Engineer: An asparagine sits among isoleucines at the heart of this site on the target, an HD/PDEase domain-containing protein from Phaeodactylibacter.

The target sequence is: MFALALPELLEALQFAAIKHQYDRRGGYSRLPYINHLIKVTNGLVNRCGFTEDTLLLAAVLHDIVEDTDVTGEELAERFGHEVAAIVLELTDDMSLSYEVRKQRQLETAAQLSRGARVIRLADKASNIEDIFSYPLDWSLDKKEAYLKNSEQIAAIIKGEHPRLDQWFDQTAKWAAQELEKQRQQ

The starting minibinder, 66 residues long, is: SEMQREAYAVYAAFLEELEERYREYSARLAAAGGEEAERIREYLDHLREEIDMQRGILRLIAEQDQ

What happens with Glu6→Arg/Ala7→Arg, in the binder's first helix?

Analyst: Every structure and outcome here is computed, not measured, and reflects how a model rates each predicted interface. In this trial, predicted affinity falls sharply. Binder Glu6 and Ala7 originally lie against target Ile18, with Ala7 also meeting Gln14. The variant cannot be placed reliably, so crowding by the long arginines is only an inference.

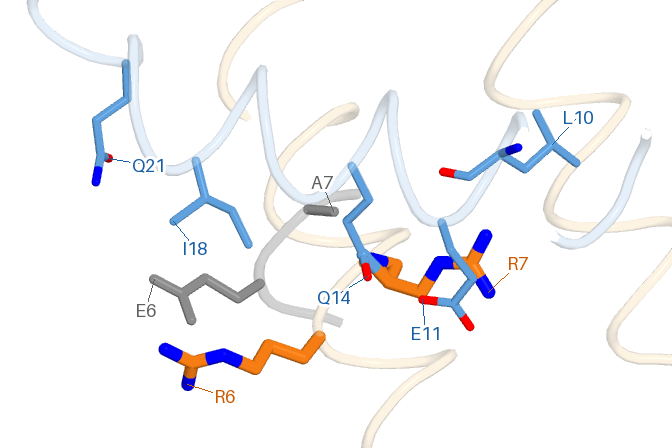
Glu6→Arg/Ala7→Arg near target Gln14 and Ile18, with old side chains gray, new ones orange and target residues blue. The close-ups each come from a single predicted structure, whose polar contacts are dashed; the text follows the consensus of the predictions, so the two can differ.

Engineer: What about Arg21→Val/Gly56→Glu, one in each helix?

Analyst: That is a better predicted binder and becomes the best design so far. Position 21 trades a hydrogen bond to the backbone of target Ser29 for packing against Arg30. Glu56 reaches target Met1, where glycine had no steady partner, and binder Glu24 gains a salt bridge to target Arg30. Either substitution could be responsible.

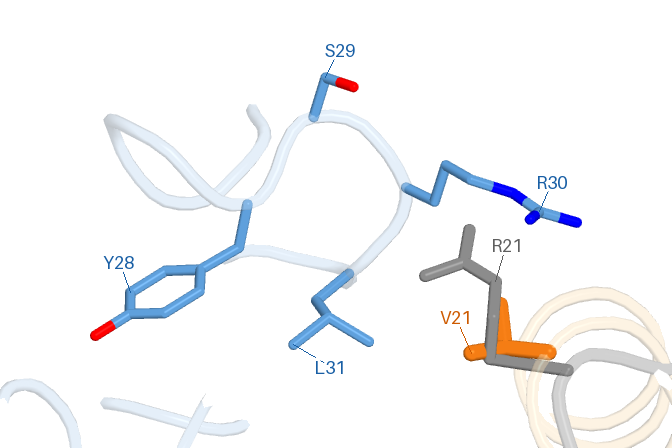
Arg21→Val beside target Ser29, Arg30 and Leu31.

Engineer: On that background, how does Glu35→Ser/Leu60→Ile/Gln64→Glu do in the second helix?

Analyst: It scores below the best design so far and is dropped. Ile60 keeps leucine's contacts with target Leu4 and Leu10, but positions 35 and 64 lose their hydrogen bonds to target Gln185 and Gln14, which may explain the loss.

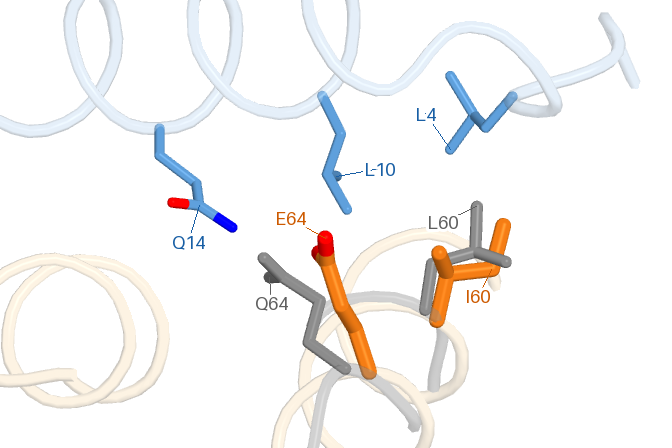
Leu60→Ile/Gln64→Glu near target Leu4, Leu10 and Gln14.

Engineer: And Leu18→Asn/His46→Arg/Gln54→Ile?

Analyst: Predicted affinity rises, and all three carry forward. Position 18 leaves target Pro32 and hydrogen-bonds to the central asparagine, Asn35, while position 54 gives up its own bond to that residue. Arg46 keeps histidine's contact with target Ser133 but not Tyr134. Binder Val21 and Leu47 settle against target Leu31, so added nonpolar packing may contribute.

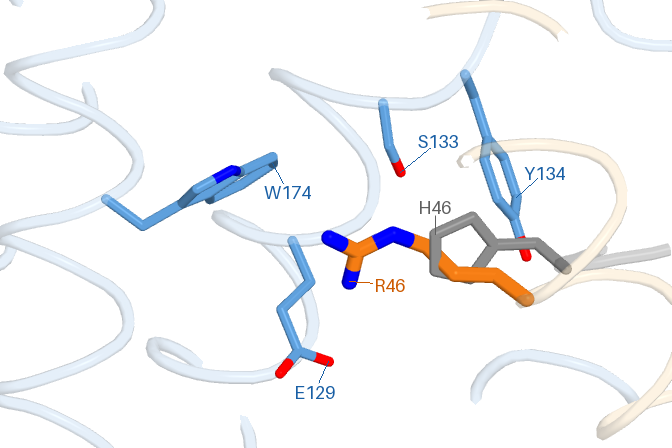
His46→Arg beside target Ser133 and Tyr134.

Engineer: What does Tyr43→Phe/Ile57→Thr do?

Analyst: It scores about the same, and ties are not kept. Phe43 adds target Leu31 and Ser133 to tyrosine's partners, Tyr134 and Pro135. The smaller Thr57 loses target Leu13 and only grazes Ile38, so the effects may cancel.

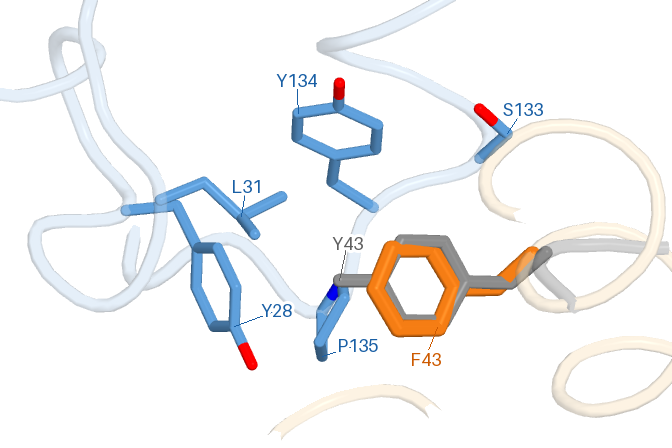
Tyr43→Phe among target Leu31, Ser133, Tyr134 and Pro135.

Engineer: How about Tyr11→Phe/Glu24→Leu/Arg46→Met?

Analyst: Predicted affinity holds steady. Phe11 still rests on target Leu13, Ala17 and Ile34 without tyrosine's hydrogen bond to the Leu13 backbone, suggesting the hydroxyl is dispensable. Position 24 now has no steady partner either way, and Met46 meets target Ser133 as arginine does.

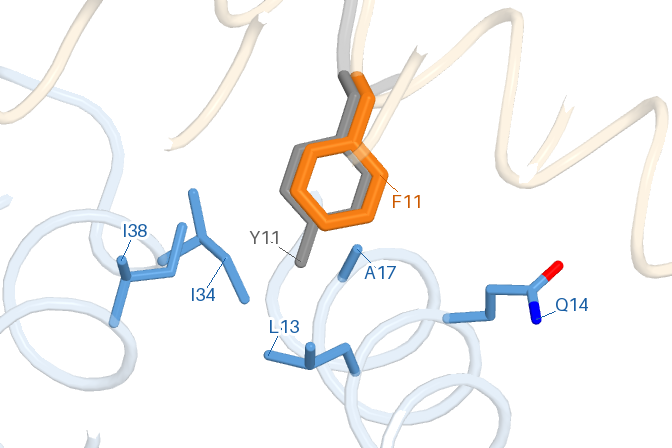
Tyr11→Phe against target Leu13, Ala17 and Ile34.

Engineer: And Met53→Trp/Ile54→Met, midway along the second helix?

Analyst: There is no clear predicted change. Trp53 keeps target Ile38 and Asn42 and adds Met1 and Lys39, while position 54 still only skims the surface. The contacts do not explain why the extra reach earns nothing.

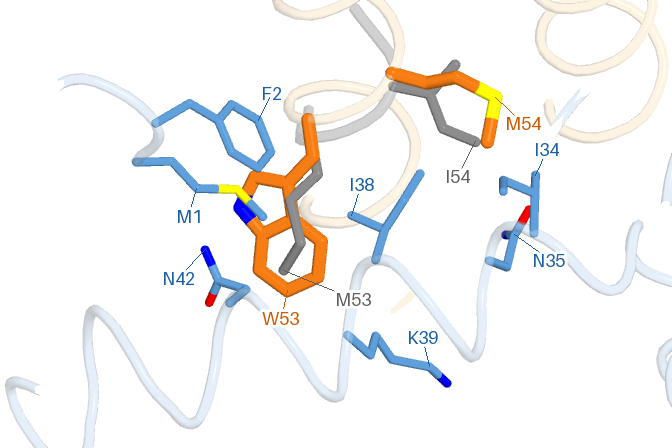
Met53→Trp/Ile54→Met near target Met1, Ile38, Lys39 and Asn42.

Engineer: What comes of Tyr43→Met/Arg46→Tyr/Met53→Ser?

Analyst: It scores level with the best design so far. Met43 retains target Tyr134 and Pro135, and Tyr46 gains hydrogen bonds to target Glu129 and Asp130. Ser53 bonds to target Asn42 but leaves Ile38. Lost packing, here and elsewhere, may offset the new polar contacts.

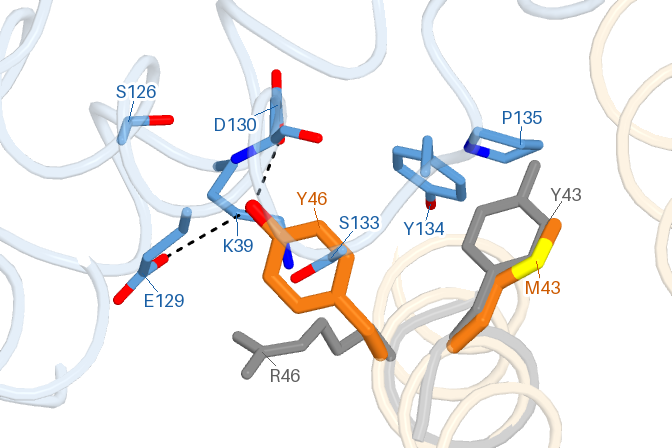
Tyr43→Met/Arg46→Tyr near target Glu129, Asp130, Tyr134 and Pro135.

Engineer: And Glu35→Lys/Ile54→Val?

Analyst: Predicted affinity hardly moves. Lys35 leans on target Gln185 where glutamate hydrogen-bonds, so either charge seems acceptable. Val54, like isoleucine, just brushes target Asn35 and Ile38.

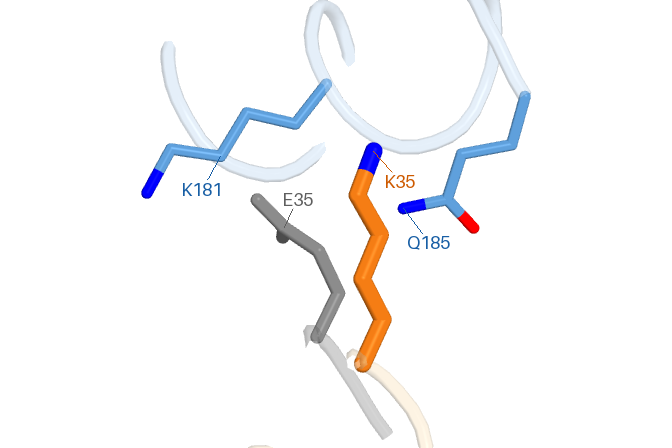
Glu35→Lys beside target Lys181 and Gln185.

Engineer: How does Glu20→Trp/Glu56→Leu fare?

Analyst: It is a comparable predicted binder. Position 20 has no lasting contact before or after, so its new ring has nothing to bury against. Position 56 shifts from target Met1 to another nonpolar partner, Leu4.

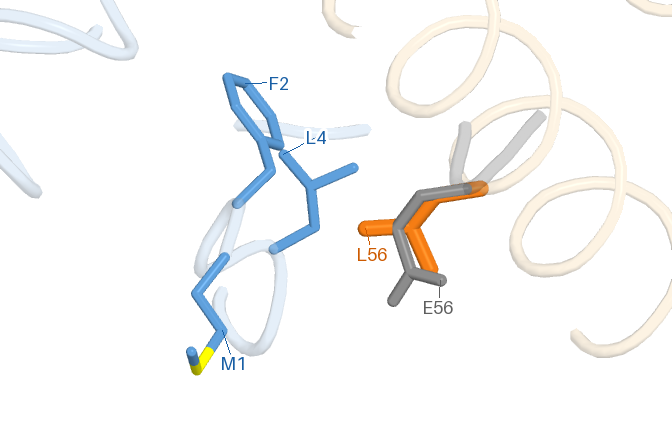
Glu56→Leu near target Met1, Phe2 and Leu4.

Engineer: What about Phe14→Ile/Met53→Lys?

Analyst: The prediction is essentially unchanged. Ile14 loses the ring's contacts with target Ala17 and Gln21 but holds Pro32 and Ile34. Lys53 keeps target Ile38 and Asn42, its hydrocarbon stem plausibly standing in for methionine.

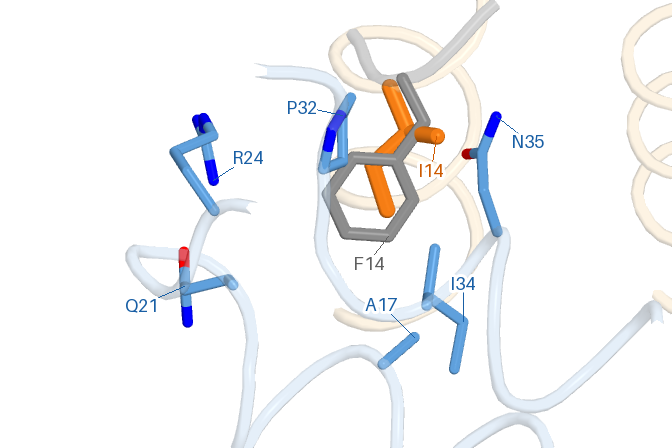
Phe14→Ile among target Ala17, Gln21, Pro32 and Ile34.

Engineer: And Glu17→Arg/Glu20→Gln/Glu50→Leu?

Analyst: It brings neither a predicted gain nor a loss. Position 17 exchanges a salt bridge with target Arg24 for a hydrogen bond to the Ser29 backbone, and position 20 stays free. Leu50 gives up hydrogen bonds to target Asn35 and Tyr134 and a salt bridge to Lys39, but nestling against Asn35, Ile38 and Lys39 may compensate.

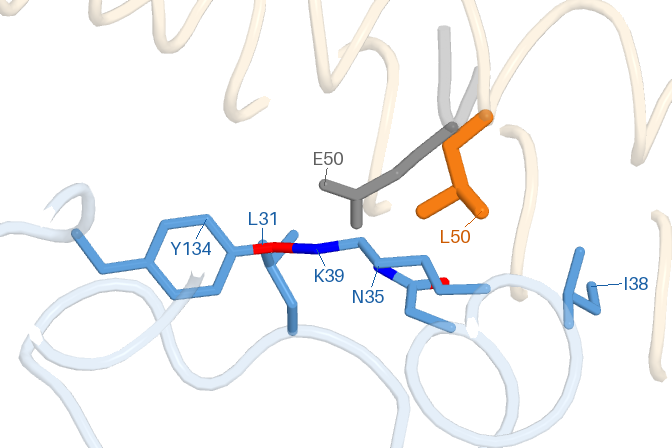
Glu50→Leu among target Asn35, Ile38, Lys39 and Tyr134.

Engineer: What does Glu6→Arg/Val10→Ser/Phe14→Gly do to the first helix?

Analyst: It makes a poorer predicted binder. Arg6 still meets target Ile18, and Ser10 bonds to the backbone of target Ala17 while losing Gln21. Gly14 retains only a trace of contact with target Pro32. Glycine removes the ring and tends to destabilize helices, making it the likeliest cause, though it is not isolated.

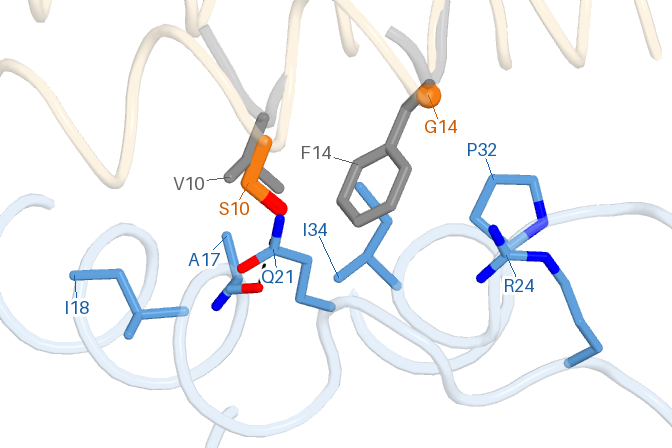
Val10→Ser/Phe14→Gly near target Ala17, Gln21, Pro32 and Ile34.

Engineer: And Tyr11→Met/Phe14→Met?

Analyst: That scores on a par with the best design so far. Met14 preserves all of phenylalanine's partners, while Met11 keeps only target Ala17. Neither position appears to require a ring.

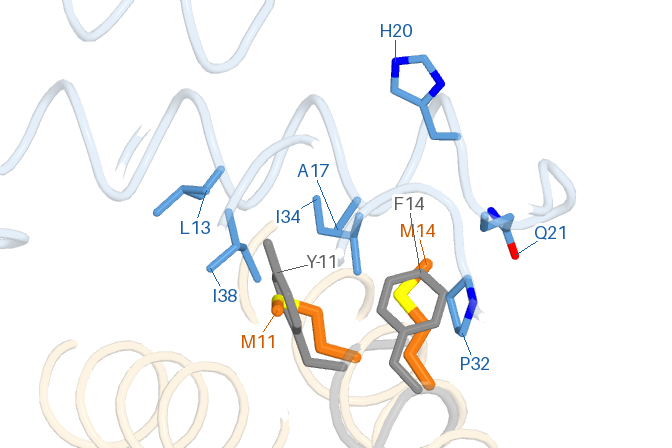
Tyr11→Met/Phe14→Met near target Leu13, Ala17, Pro32 and Ile34.

Engineer: How about Gln4→Asp/Asn18→Asp?

Analyst: Predicted affinity stays about level. Position 4 remains at the fringe of target Gln14, and Asp18, which can accept a hydrogen bond as asparagine does, keeps the link to target Asn35.

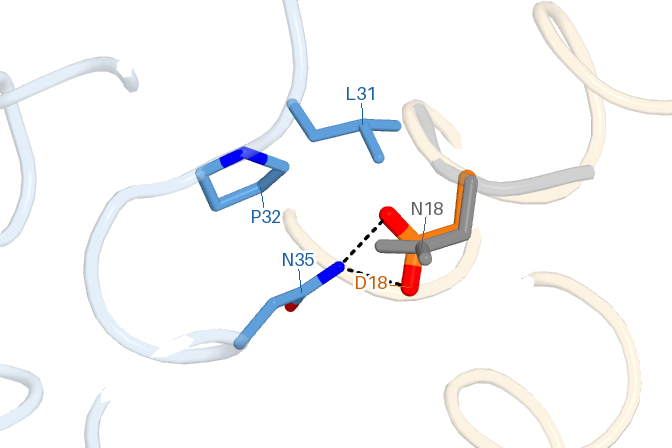
Asn18→Asp beside target Leu31, Pro32 and Asn35.

Engineer: And Glu50→Met/Gln64→Glu?

Analyst: It scores much the same. Like leucine, Met50 replaces polar bonds with packing against target Asn35, Ile38 and Lys39. Glu64 loosens the contact with target Leu10 at no evident net cost.

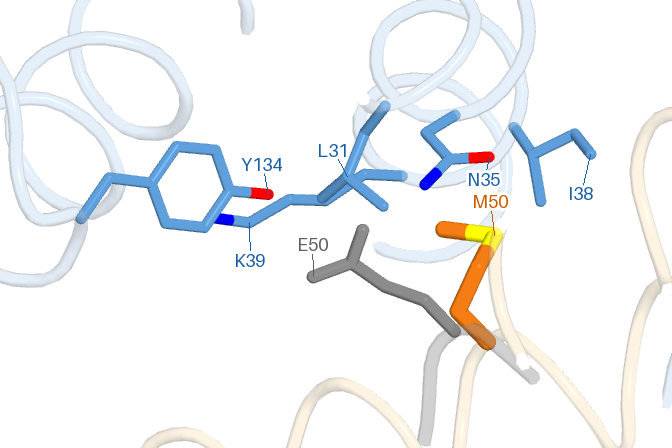
Glu50→Met among target Asn35, Ile38 and Lys39.

Engineer: What happens with Ala7→Arg/Glu35→Gly/Glu50→Phe?

Analyst: The predicted loss is large. Arg7 forms a salt bridge with target Glu11 but loses alanine's contact with Ile18. Gly35 lets go of target Gln185, and Phe50 has the same partners as leucine and methionine there. Ala7→Arg appears in both large losses, which casts suspicion on it without proving the case.

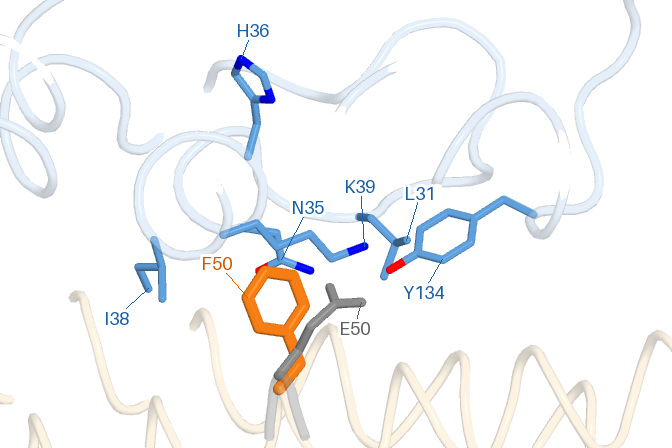
Glu50→Phe among target Asn35, Ile38, Lys39 and Tyr134.

Engineer: And Tyr11→Asn/Phe14→Leu/Glu35→Asp?

Analyst: Predicted affinity falls. Asn11 leaves target Leu13 and Ile34 and scarcely reaches Ala17. Leu14 keeps only target Pro32 and Ile34, as the tolerated isoleucine does, and the shorter Asp35 loses target Gln185. A small polar residue facing a nonpolar patch is a plausible cause, but the other substitutions may share the blame.

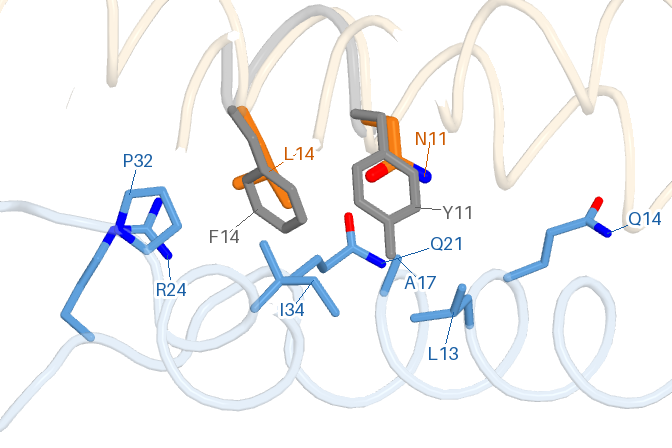
Tyr11→Asn/Phe14→Leu near target Leu13, Ala17, Pro32 and Ile34.

Engineer: Which design is best overall?

Analyst: The one carrying Leu18→Asn/Arg21→Val/His46→Arg/Gln54→Ile/Gly56→Glu. It is a far better predicted binder than the start, with a confidently modelled interface.

Its sequence is: SEMQREAYAVYAAFLEENEEVYREYSARLAAAGGEEAERIREYLDRLREEIDMIREILRLIAEQDQ

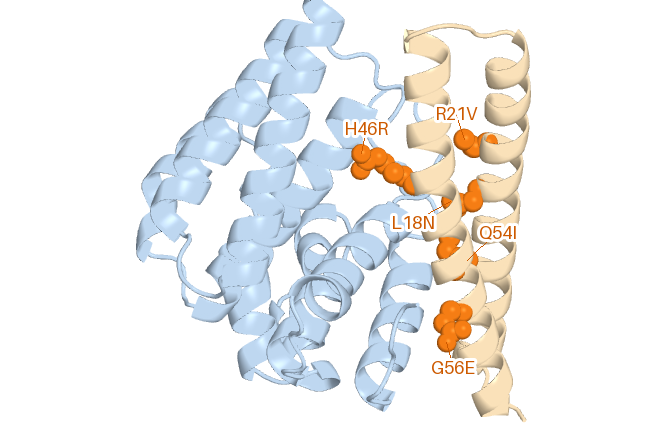
The final complex, with the target pale blue, the binder pale orange and side chains that differ from the start as orange spheres.

Engineer: So what does this target want from a binder?

Analyst: The predictions favor a largely nonpolar face on the first helix: small Ala7 against target Gln14 and Ile18, then Val10 and sizeable hydrophobic residues at 11 and 14 covering target Ala17, Pro32 and Ile34. Further along, they favor a hydrogen-bonding residue at 18 for target Asn35 and valine at 21 against target Leu31, though each arrives alongside other substitutions.

On the second helix, Tyr43 covers target Tyr134 and Pro135, Met53 and Ile57 meet target Ile38, and Leu60 lies against target Leu4 and Leu10. Position 50 accepts glutamate, leucine or methionine, and 46 and 53 tolerate varied chemistry, with no predicted reward for extra bulk.

Judging from combined substitutions only, the things to avoid are arginine at 7, a small polar residue at 11, glycine at 14, and a residue at 35 too short to reach target Gln185.